# Side-chain replacements in an antibody Fv against a stress-response A/B barrel protein

The target is a stress-response A/B barrel domain-containing protein from Bacillota.

Target sequence: MTHYVLLKFKPGTDLDAVEASVRETYEKLDQLLPFLTDSVVFRNCVDRDSNADLMAVVQLDSSEHLNDYLTHPLHIQMAQDFKDALAARTSFDHN

Starting Fv, with heavy chain (HC) and light chain (LC) each numbered sequentially: VH: QVQLVQSGAEVKKPGESVKVSCKASGYDFTSYRMHWVRQAPGQGLEWMGWIWPVVDFAQYNEKFKGRVTITADKSTSTAYMELSSLRSEDTAVYYCARGGKDGGYWGQGTTVTVSS VL: DIQMTQSPSSLSASVGDRVTITCKASQNVYNYLAWYQQKPGKAPKLLISSTGTLQSGVPSRFSGSGSGTDFTLTISSLQPEDFATYFCQQSKNHILTFGQGTKVEIK

In silico complex, binder last:
């Protein structure tokens, strides 16, 4: 199961710092979670109002593990770290 | 059993291109990125880049950027590495290797010889 | 780029000897360090992942230790089949960098 998350941040946010924090979190999760087989983080390259700033793509071996991924302390800590800067979050899942 | 089976040996002339294939079996091909690594005779291992088939995206070692193209065909579970503008120093064994925490799956290697 | 400095470049030892190979990273790679064995004409074989995790089917005489920038592969009692070249590999940010290799010769 593939999980996509699109993140948009408030104007004035240090996107380089947020991007670095998000990449570090996924690298740690890649090492720690047996059911997370791979992940990647992309920075948006086109300046449009309809675009998010970052996209994370996460491969899980089963949809039954989605909640285990979402509730992992590292995932929660990442969300807390950018909580005040976050403007929008959209997710999408497919098989 | 996870297997990575590579295409056969190649002999090329300087300035030509080579395309090496790596057919994967025994696992979900899209779930893991695939690395390409080469080894010149008597030398160490040199990382060339990776592709992750889910996103069809490749990252390259800057040394090879502009000459290397890494692709994947999900329908055949096959990764490809193409190296263009070959030089004699590109003579090496080329390996595909699966990433991930239960890694250590390598193809058997493909010898590419570049000689005039 | 993260550079991996491996030492020694070669060594000779007798069967039964304790062999130690070191690997130093130019920056912190956490525990994202693997050890490979390579015999002539063969693909590298993963021995140890995540600094100290012994791979299935690898003899228990192989062990890994270290953290951050300094890592060690140990063979507690060298066997004739351990004649090979050994490489460390870091994988931080999914970029692979290898040590130059250590050739182990058995007297």
């Amino acid at each position: 199961m593939t999980h996509y998350v699109l993140l948009k941040f408030k104007p004035g946010t240090d996107l380089d710092a947020v991007e670095a924090s998000v990449r570090e979190t996924y690298e740690k999760l890649d090492q720690l979670l047996p059911f997370l087989t791979d992940s990647v983080v992309f920075r948006n390259c086109v300046d449009r109002d309809s675009n998010a700033d970052l996209m994370a793509v996460v491969q899980l071996d089963s949809s039954e593990h989605l909640n285990d991924y979402l509730t992992h302390p590292l995932h929660i800590q990442m969300a807390q770290d950018f909580k005040d800067a976050l403007a929008a979050r959209t997710s999408f899942d497919h098989n | 059993q996870v297997q990575l089976v590579q295409s056969g040996a190649e002999v090329k002339k300087p300035g030509e291109s080579v395309k090496v294939s790596c057919k994967a079996s025994g696992y979900d091909f899209t779930s893991y990125r695939m690395h390409w690594v080469r080894q010149a005779p008597g030398q160490g291992l040199e990382w060339m880049g990776w592709i992750w088939p889910v996103v069809d995206f490749a990252q390259y070692n800057e040394k090879f950027k502009g000459r290397v193209t890494i692709t994947a065909d999900k329908s055949t579970s096959t990764a490809y590495m193409e190296l263009s503008s070959l030089r004699s120093e590109d003579t090496a064994v080329y390996y595909c290797a699966r990433g991930g925490k239960d890694g250590g799956y390598w193809g058997q290697g493909t010898t590419v010889t570049v000689s005039s | 780029d993260i550079q991996m400095t491996q030492s020694p470049s070669s060594l000779s030892a007798s069967v039964g000897d304790r062999v130690t190979i070191t690997c130093k990273a130019s920056q912190n790679v956490y525990n994202y360090l693997a050890w490979y064995q390579q015999k002539p004409g063969k693909a590298p074989k993963l021995l140890i992942s995540s600094t100290g995790t012994l791979q299935s089917g690898v003899p228990s005489r192989f062990s890994g230790s270290g953290s951050g920038t300094d890592f060690t592969l140990t063979i507690s009692s060298l066997q004739p089949e351990d004649f090979a070249t050994y490489f460390c590999q870091q994988s931080k940010n999914h970029i692979l960098t290898f040590g130059q290799g250590t050739k182990v010769e058995i007297k």

All structures and binding changes here are computational predictions, not measurements.

## HC F57W + LC Y32S

In the starting design, our first running best, HC F57 rests on target F42, and LC Y32 lies against target E27 and Q31. With HC F57W + LC Y32S, the Fv is predicted to be a far looser binder. No reliable pose emerges, so we cannot tell whether the bulkier tryptophan or the lost tyrosine ring is responsible.

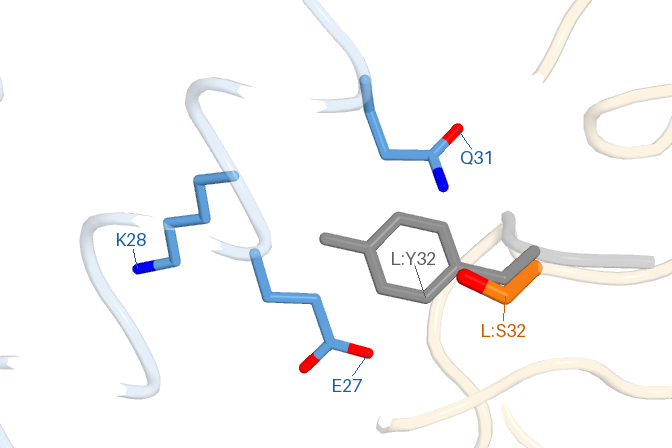
LC Y32S laid onto the earlier pose near target E27, K28 and Q31, with the old side chain gray, the new one orange and target residues blue. In every panel, a dashed line is a polar contact in that particular model; the text follows the consensus of the predictions, so the two can differ.

## HC F57Y

Here HC F57, the ring on target F42, changes alone. Carrying F57Y, the binder forms a predicted interaction that roughly matches that of the running best. Tyrosine keeps the F42 contact, and its hydroxyl apparently adds little. F57 stays.

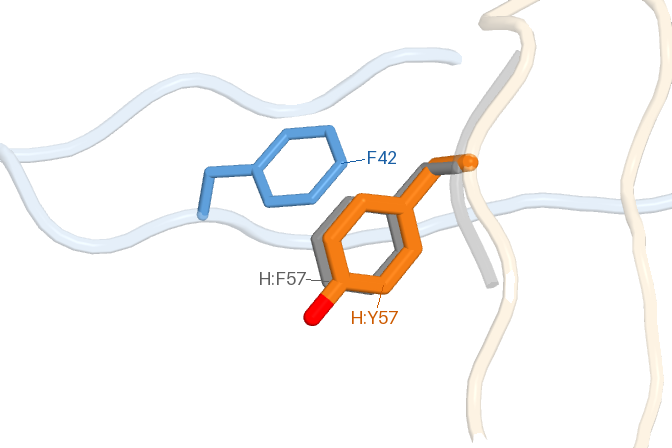
HC F57Y beside target F42.

## HC S31F + LC Y32R

HC S31 hydrogen-bonds to target Q59 and, through its backbone, to T37, while LC Y32 meets target E27 and Q31. In this binder, HC S31F + LC Y32R sharply reduces predicted binding. The model finds no dependable pose. Phenylalanine may crowd a small polar site, or arginine may substitute poorly for a ring.

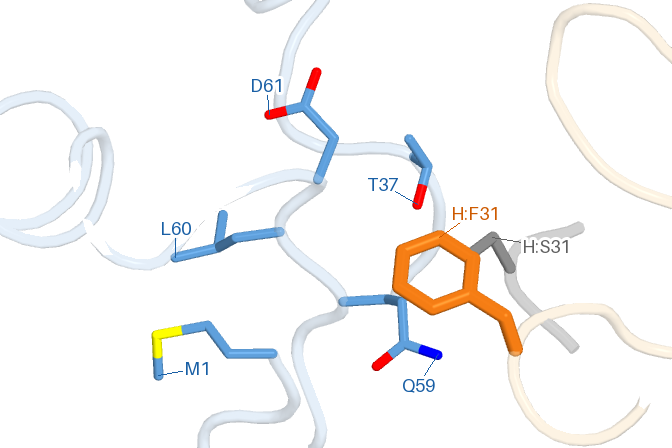
HC S31F near target T37, Q59 and D61.

## HC R33G

HC R33 forms a salt bridge and a backbone hydrogen bond with target D38, and also bonds to the S39 backbone. What R33G produces is much weaker predicted binding. The complex has no trustworthy pose. Glycine removes the charged side chain and loosens the backbone, so R33 is probably an anchor.

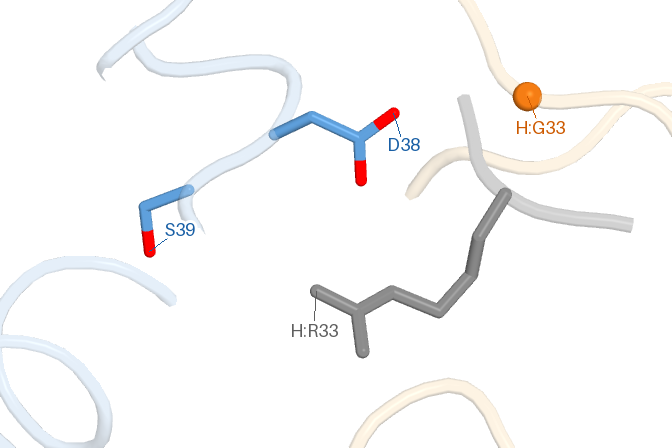
HC R33G beside target D38 and S39.

## HC W52Y

HC W52 spreads across target D38, S39, V40, V57 and Q59. The W52Y variant is a weaker predicted hit than the running best. The pose shifts, and tyrosine retains D38, V40 and V57 but loses S39 and Q59. Despite some new contacts from its neighbours, the smaller ring seems to cover this strand surface less well.

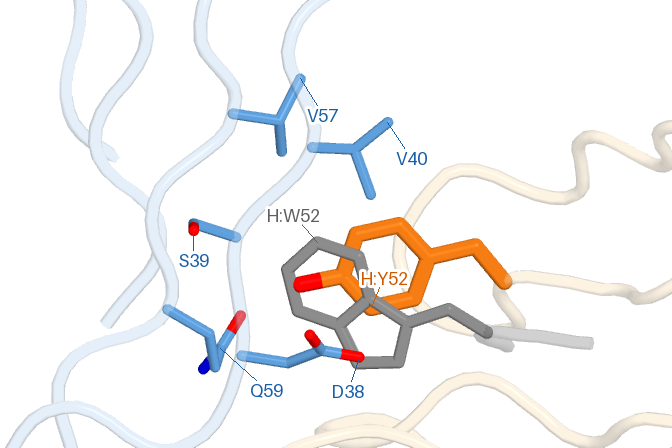
HC W52Y over target D38, S39, V40, V57 and Q59.

## HC D102G

HC D102, in the third heavy-chain loop, has no steady contact with the target. With D102G, the Fv is predicted to bind more tightly, and it becomes the running best.

Glycine makes no steady contact either, but neighbouring HC K101 now lies against target D30 and T37, while HC S31 loses its bond to target Q59. Added flexibility may let the lysine settle, and removing a negative charge may suit this acidic target.

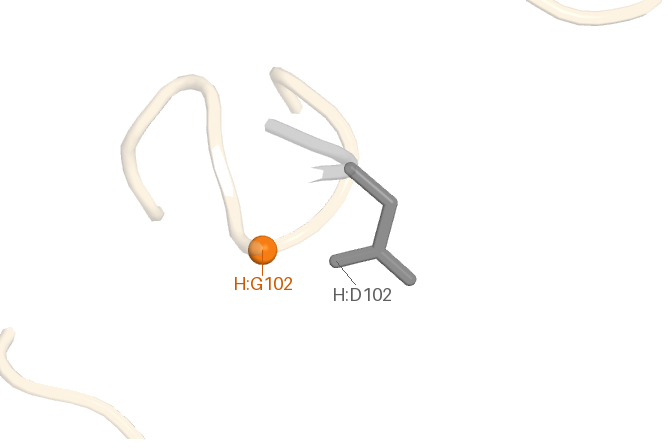
HC D102G, with no target residue close enough to draw.

## HC S31N

HC S31 now touches target T37 and bonds to it through the backbone. Carrying S31N, the binder forms a weaker predicted interaction than the running best. Asparagine keeps those contacts and adds packing and a hydrogen bond with target Q59, so the contacts do not explain the loss. An extra hydrogen bond is not automatically a gain.

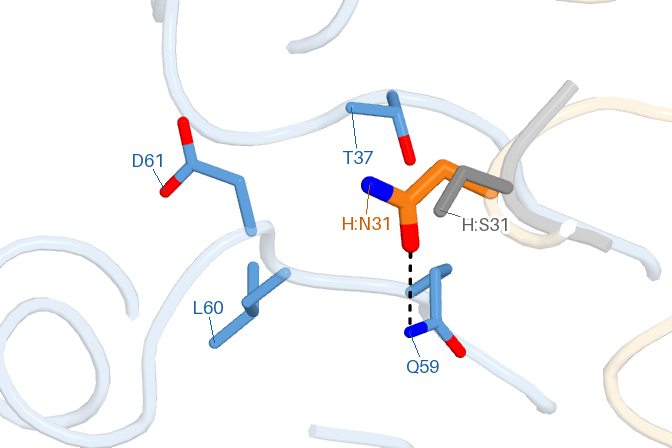
HC S31N near target T37 and Q59.

## LC T51K + LC T53I

Neither LC T51 nor LC T53 touches the target steadily. In this binder, T51K + T53I boosts predicted binding, and both replacements are carried forward.

K51 has no steady partner, and I53 only grazes target K28 and Q31. Elsewhere, LC Y30 reaches target D16, LC N31 bonds to target E24 and HC K101 gains a backbone bond with target D30, while LC Y32 leaves target E27. The benefit may be indirect, through repositioning or added positive charge near an acidic helix.

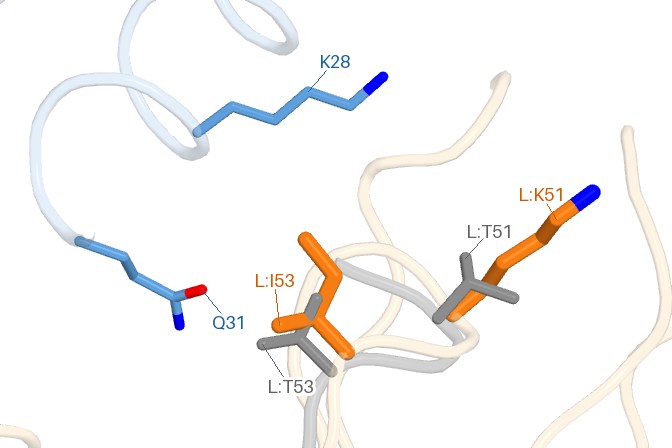
LC T51K and T53I near target K28 and Q31, with the old binder laid onto the new pose.

## HC V55L + LC H94Y

HC V55 now only brushes target T2, Y4 and V57. LC H94 sits against target R23 and V40 and bonds to the V41 backbone. What HC V55L + LC H94Y produces is tighter predicted binding, making this the running best.

The longer leucine reaches target F42 and V57, while tyrosine preserves the histidine's contacts and adds packing against V41. Better hydrophobic filling plausibly outweighs the lost bonds from HC R33 to target S39 and HC K101 to target T37, although neither replacement can be credited separately.

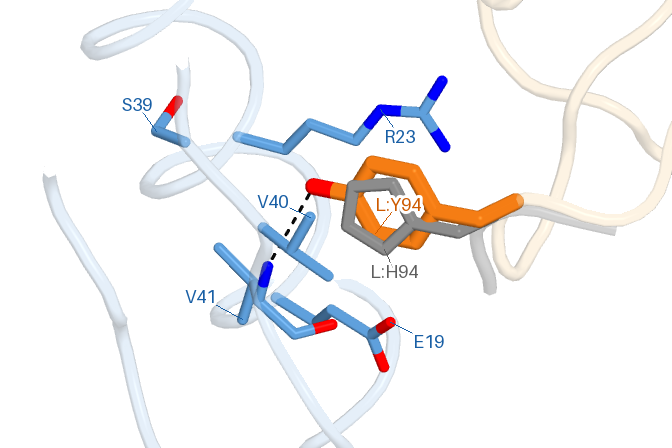
LC H94Y among target R23, V40 and V41.

## LC Y32F

LC Y32 by now rests on target A20 and R23. The Y32F variant is a stronger predicted hit and becomes the running best. Phenylalanine extends the contact to target E24 and E27, and LC Y30 picks up target A17. Without the hydroxyl, which is costly to bury unpaired, the ring probably sits more snugly against the helix.

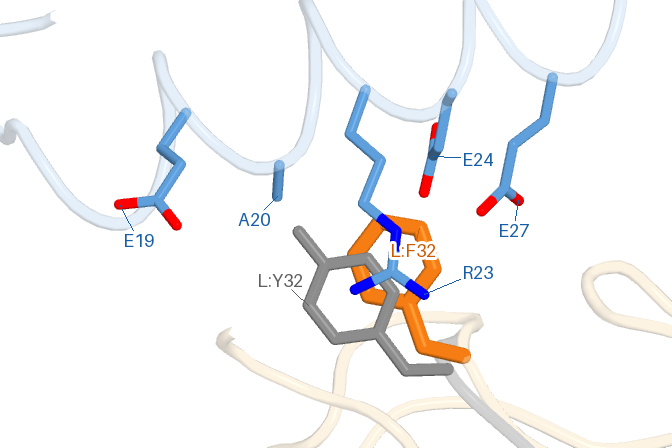
LC Y32F against target A20, R23, E24 and E27.

## LC Y94L

LC Y94 lies against target R23, V40 and V41 and bonds to the V41 backbone. With Y94L, the Fv is predicted to be a looser binder than the running best. Leucine touches target V40 and F42 but gives up R23 and V41, and LC S91 loses a hydrogen bond to R23. Hydrophobicity alone seems insufficient where a polar ring can bridge helix and strand.

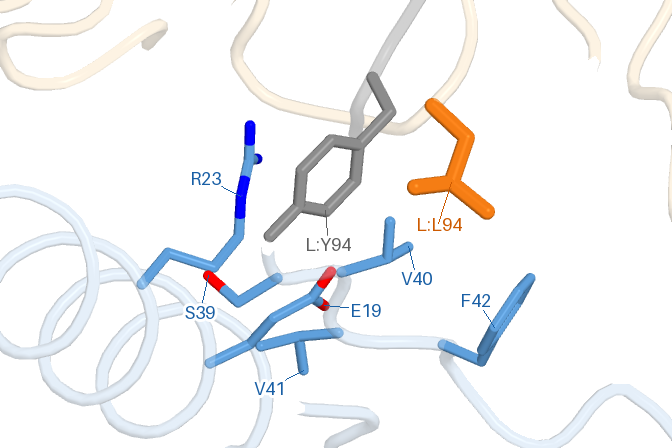
LC Y94L near target R23, V40, V41 and F42.

## LC Y30W

LC Y30 covers target D16, A17 and A20. Carrying Y30W, the binder forms a predicted interaction about equal to that of the running best. Tryptophan covers the same residues, and LC N31 gains packing against target E24. Either ring appears adequate for this alanine-lined patch, and Y30 stays.

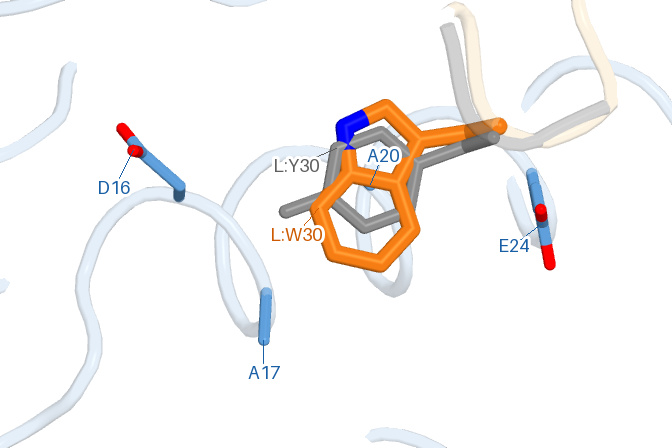
LC Y30W near target D16, A17, A20 and E24.

## HC W52K + HC F57Y

HC W52 spans target D38, S39, V40 and V57, and HC F57 meets target F42. In this binder, W52K + F57Y reduces predicted binding.

Lysine forms a salt bridge with target D38 and touches V40 and Q59, but loses S39 and V57. Y57 keeps its F42 contact. Since F57Y alone was about neutral in an earlier background, W52K is the likelier cause: an ion pair may not repay the loss of a broad ring.

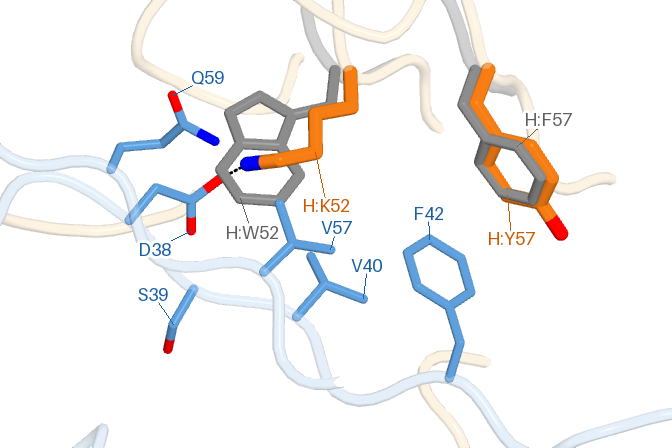
HC W52K and F57Y near target D38, V40, F42, V57 and Q59.

## LC I53T

LC I53 makes only glancing contact with target Q31. What the reversion I53T produces is essentially unaltered predicted binding, and the running best keeps I53. Threonine grazes Q31 just as lightly. This hints that the earlier paired gain owed more to LC T51K, though the background has since changed.

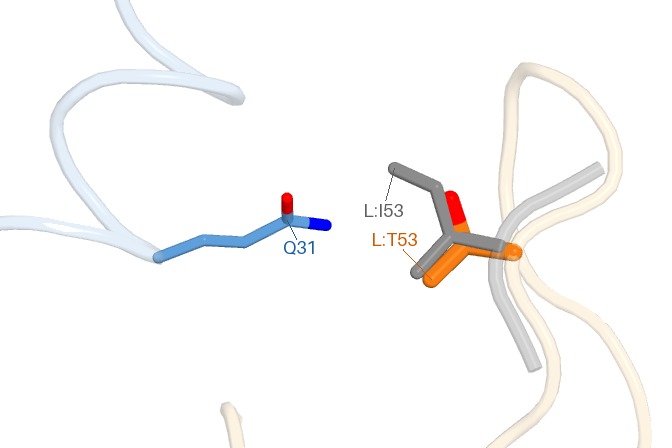
LC I53T beside target Q31.

## HC L55Y

HC L55 nestles against target Y4, F42 and V57. The L55Y variant is a far weaker predicted hit than the running best. Tyrosine hydrogen-bonds to target T2 and Q59 and touches T2 and V57, but abandons Y4 and F42. The ring is probably too long for leucine's hydrophobic niche, and its polar contacts do not appear to compensate.

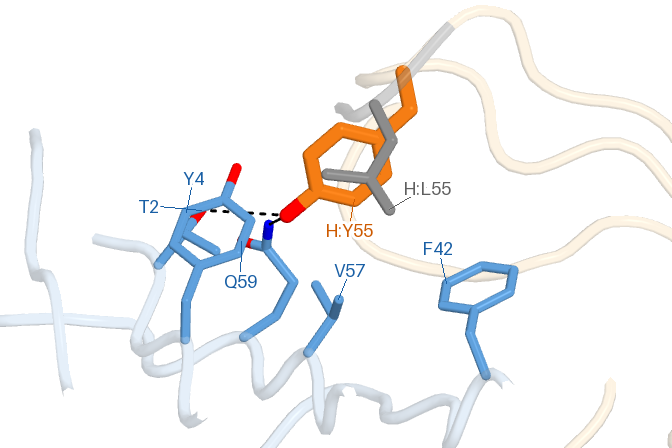
HC L55Y among target T2, Y4, F42, V57 and Q59.

## HC F57L + LC Y94S

HC F57 contacts target F42, while LC Y94 engages target R23, V40 and V41. With HC F57L + LC Y94S, the Fv is predicted to bind more loosely than the running best.

L57 still meets F42, but S94 merely skims R23, and HC L55 slips off target Y4 and F42. Losing the tyrosine is a plausible cause, given Y94L, but F57L may contribute.

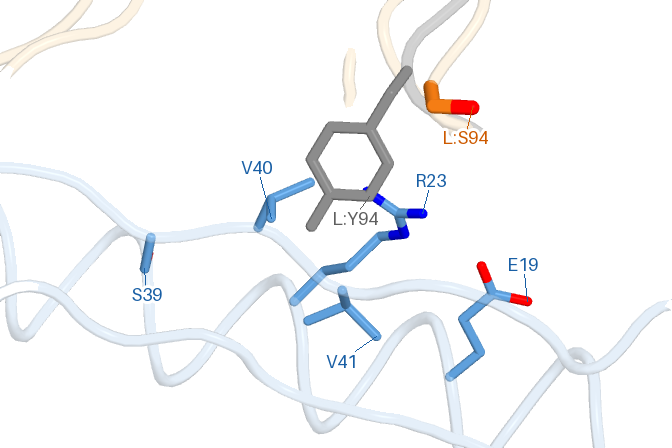
LC Y94S near target R23, V40 and V41.

## LC N93L + LC Y94N

LC N93 lightly touches target E19 and R23, next to LC Y94 on target R23, V40 and V41. Carrying N93L + Y94N, the binder forms a weaker predicted interaction than the running best.

L93 remains marginal. N94 keeps the bond to the V41 backbone but none of the packing, and LC S91 loses a bond to R23. Although the replacements are not separated, this suggests that position 94 needs its ring as well as its hydrogen bond.

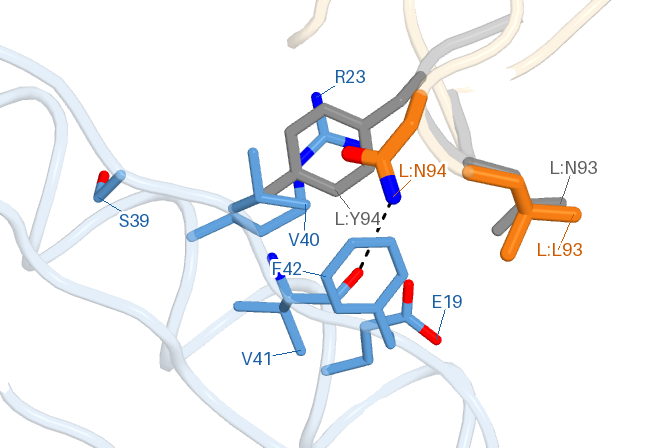
LC N93L and Y94N near target E19, R23, V40 and V41.

## The final design and what the target favors

The overall best carries HC V55L + D102G and LC Y32F + T51K + T53I + H94Y. It is predicted to bind far better than the start, with a confidently modelled interface.

Final sequence: VH: QVQLVQSGAEVKKPGESVKVSCKASGYDFTSYRMHWVRQAPGQGLEWMGWIWPVLDFAQYNEKFKGRVTITADKSTSTAYMELSSLRSEDTAVYYCARGGKGGGYWGQGTTVTVSS VL: DIQMTQSPSSLSASVGDRVTITCKASQNVYNFLAWYQQKPGKAPKLLISSKGILQSGVPSRFSGSGSGTDFTLTISSLQPEDFATYFCQQSKNYILTFGQGTKVEIK

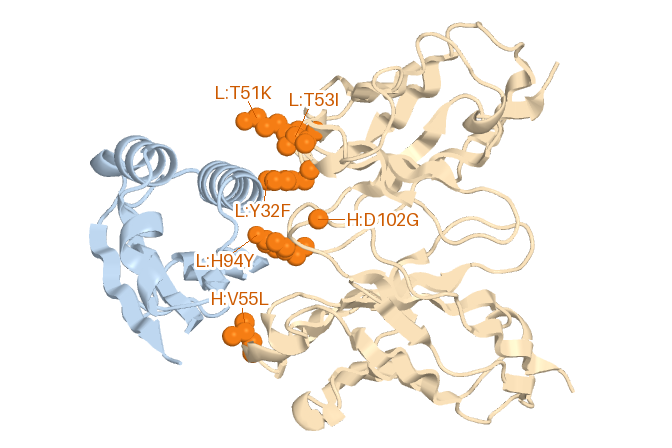
The final complex, with the target pale blue, the binder pale orange and side chains that differ from the start as orange spheres.

On the target's strands, the predictions favor arginine at HC 33 to pair with target D38, and tryptophan at HC 52 to cover target D38 through V40 and V57. They favor leucine at HC 55 against target Y4, F42 and V57, phenylalanine or tyrosine at HC 57 against target F42, and a small serine at HC 31 beside target T37.

Along the helical face, they favor phenylalanine at LC 32 over target A20, R23, E24 and E27, and tyrosine or tryptophan at LC 30 over target D16, A17 and A20. Tyrosine at LC 94 links target R23 to V40 and V41. HC K101 forms a salt bridge with target D30, and glycine is preferred to aspartate beside it at HC 102. Lysine at LC 51 may help indirectly, while LC 53 accepts threonine or isoleucine.

The predictions argue against stripping HC R33, shrinking HC W52, enlarging HC S31, placing tyrosine at HC 55 or removing the ring at LC 94. Above all, they discourage trading well-fitted packing for a new hydrogen bond or salt bridge.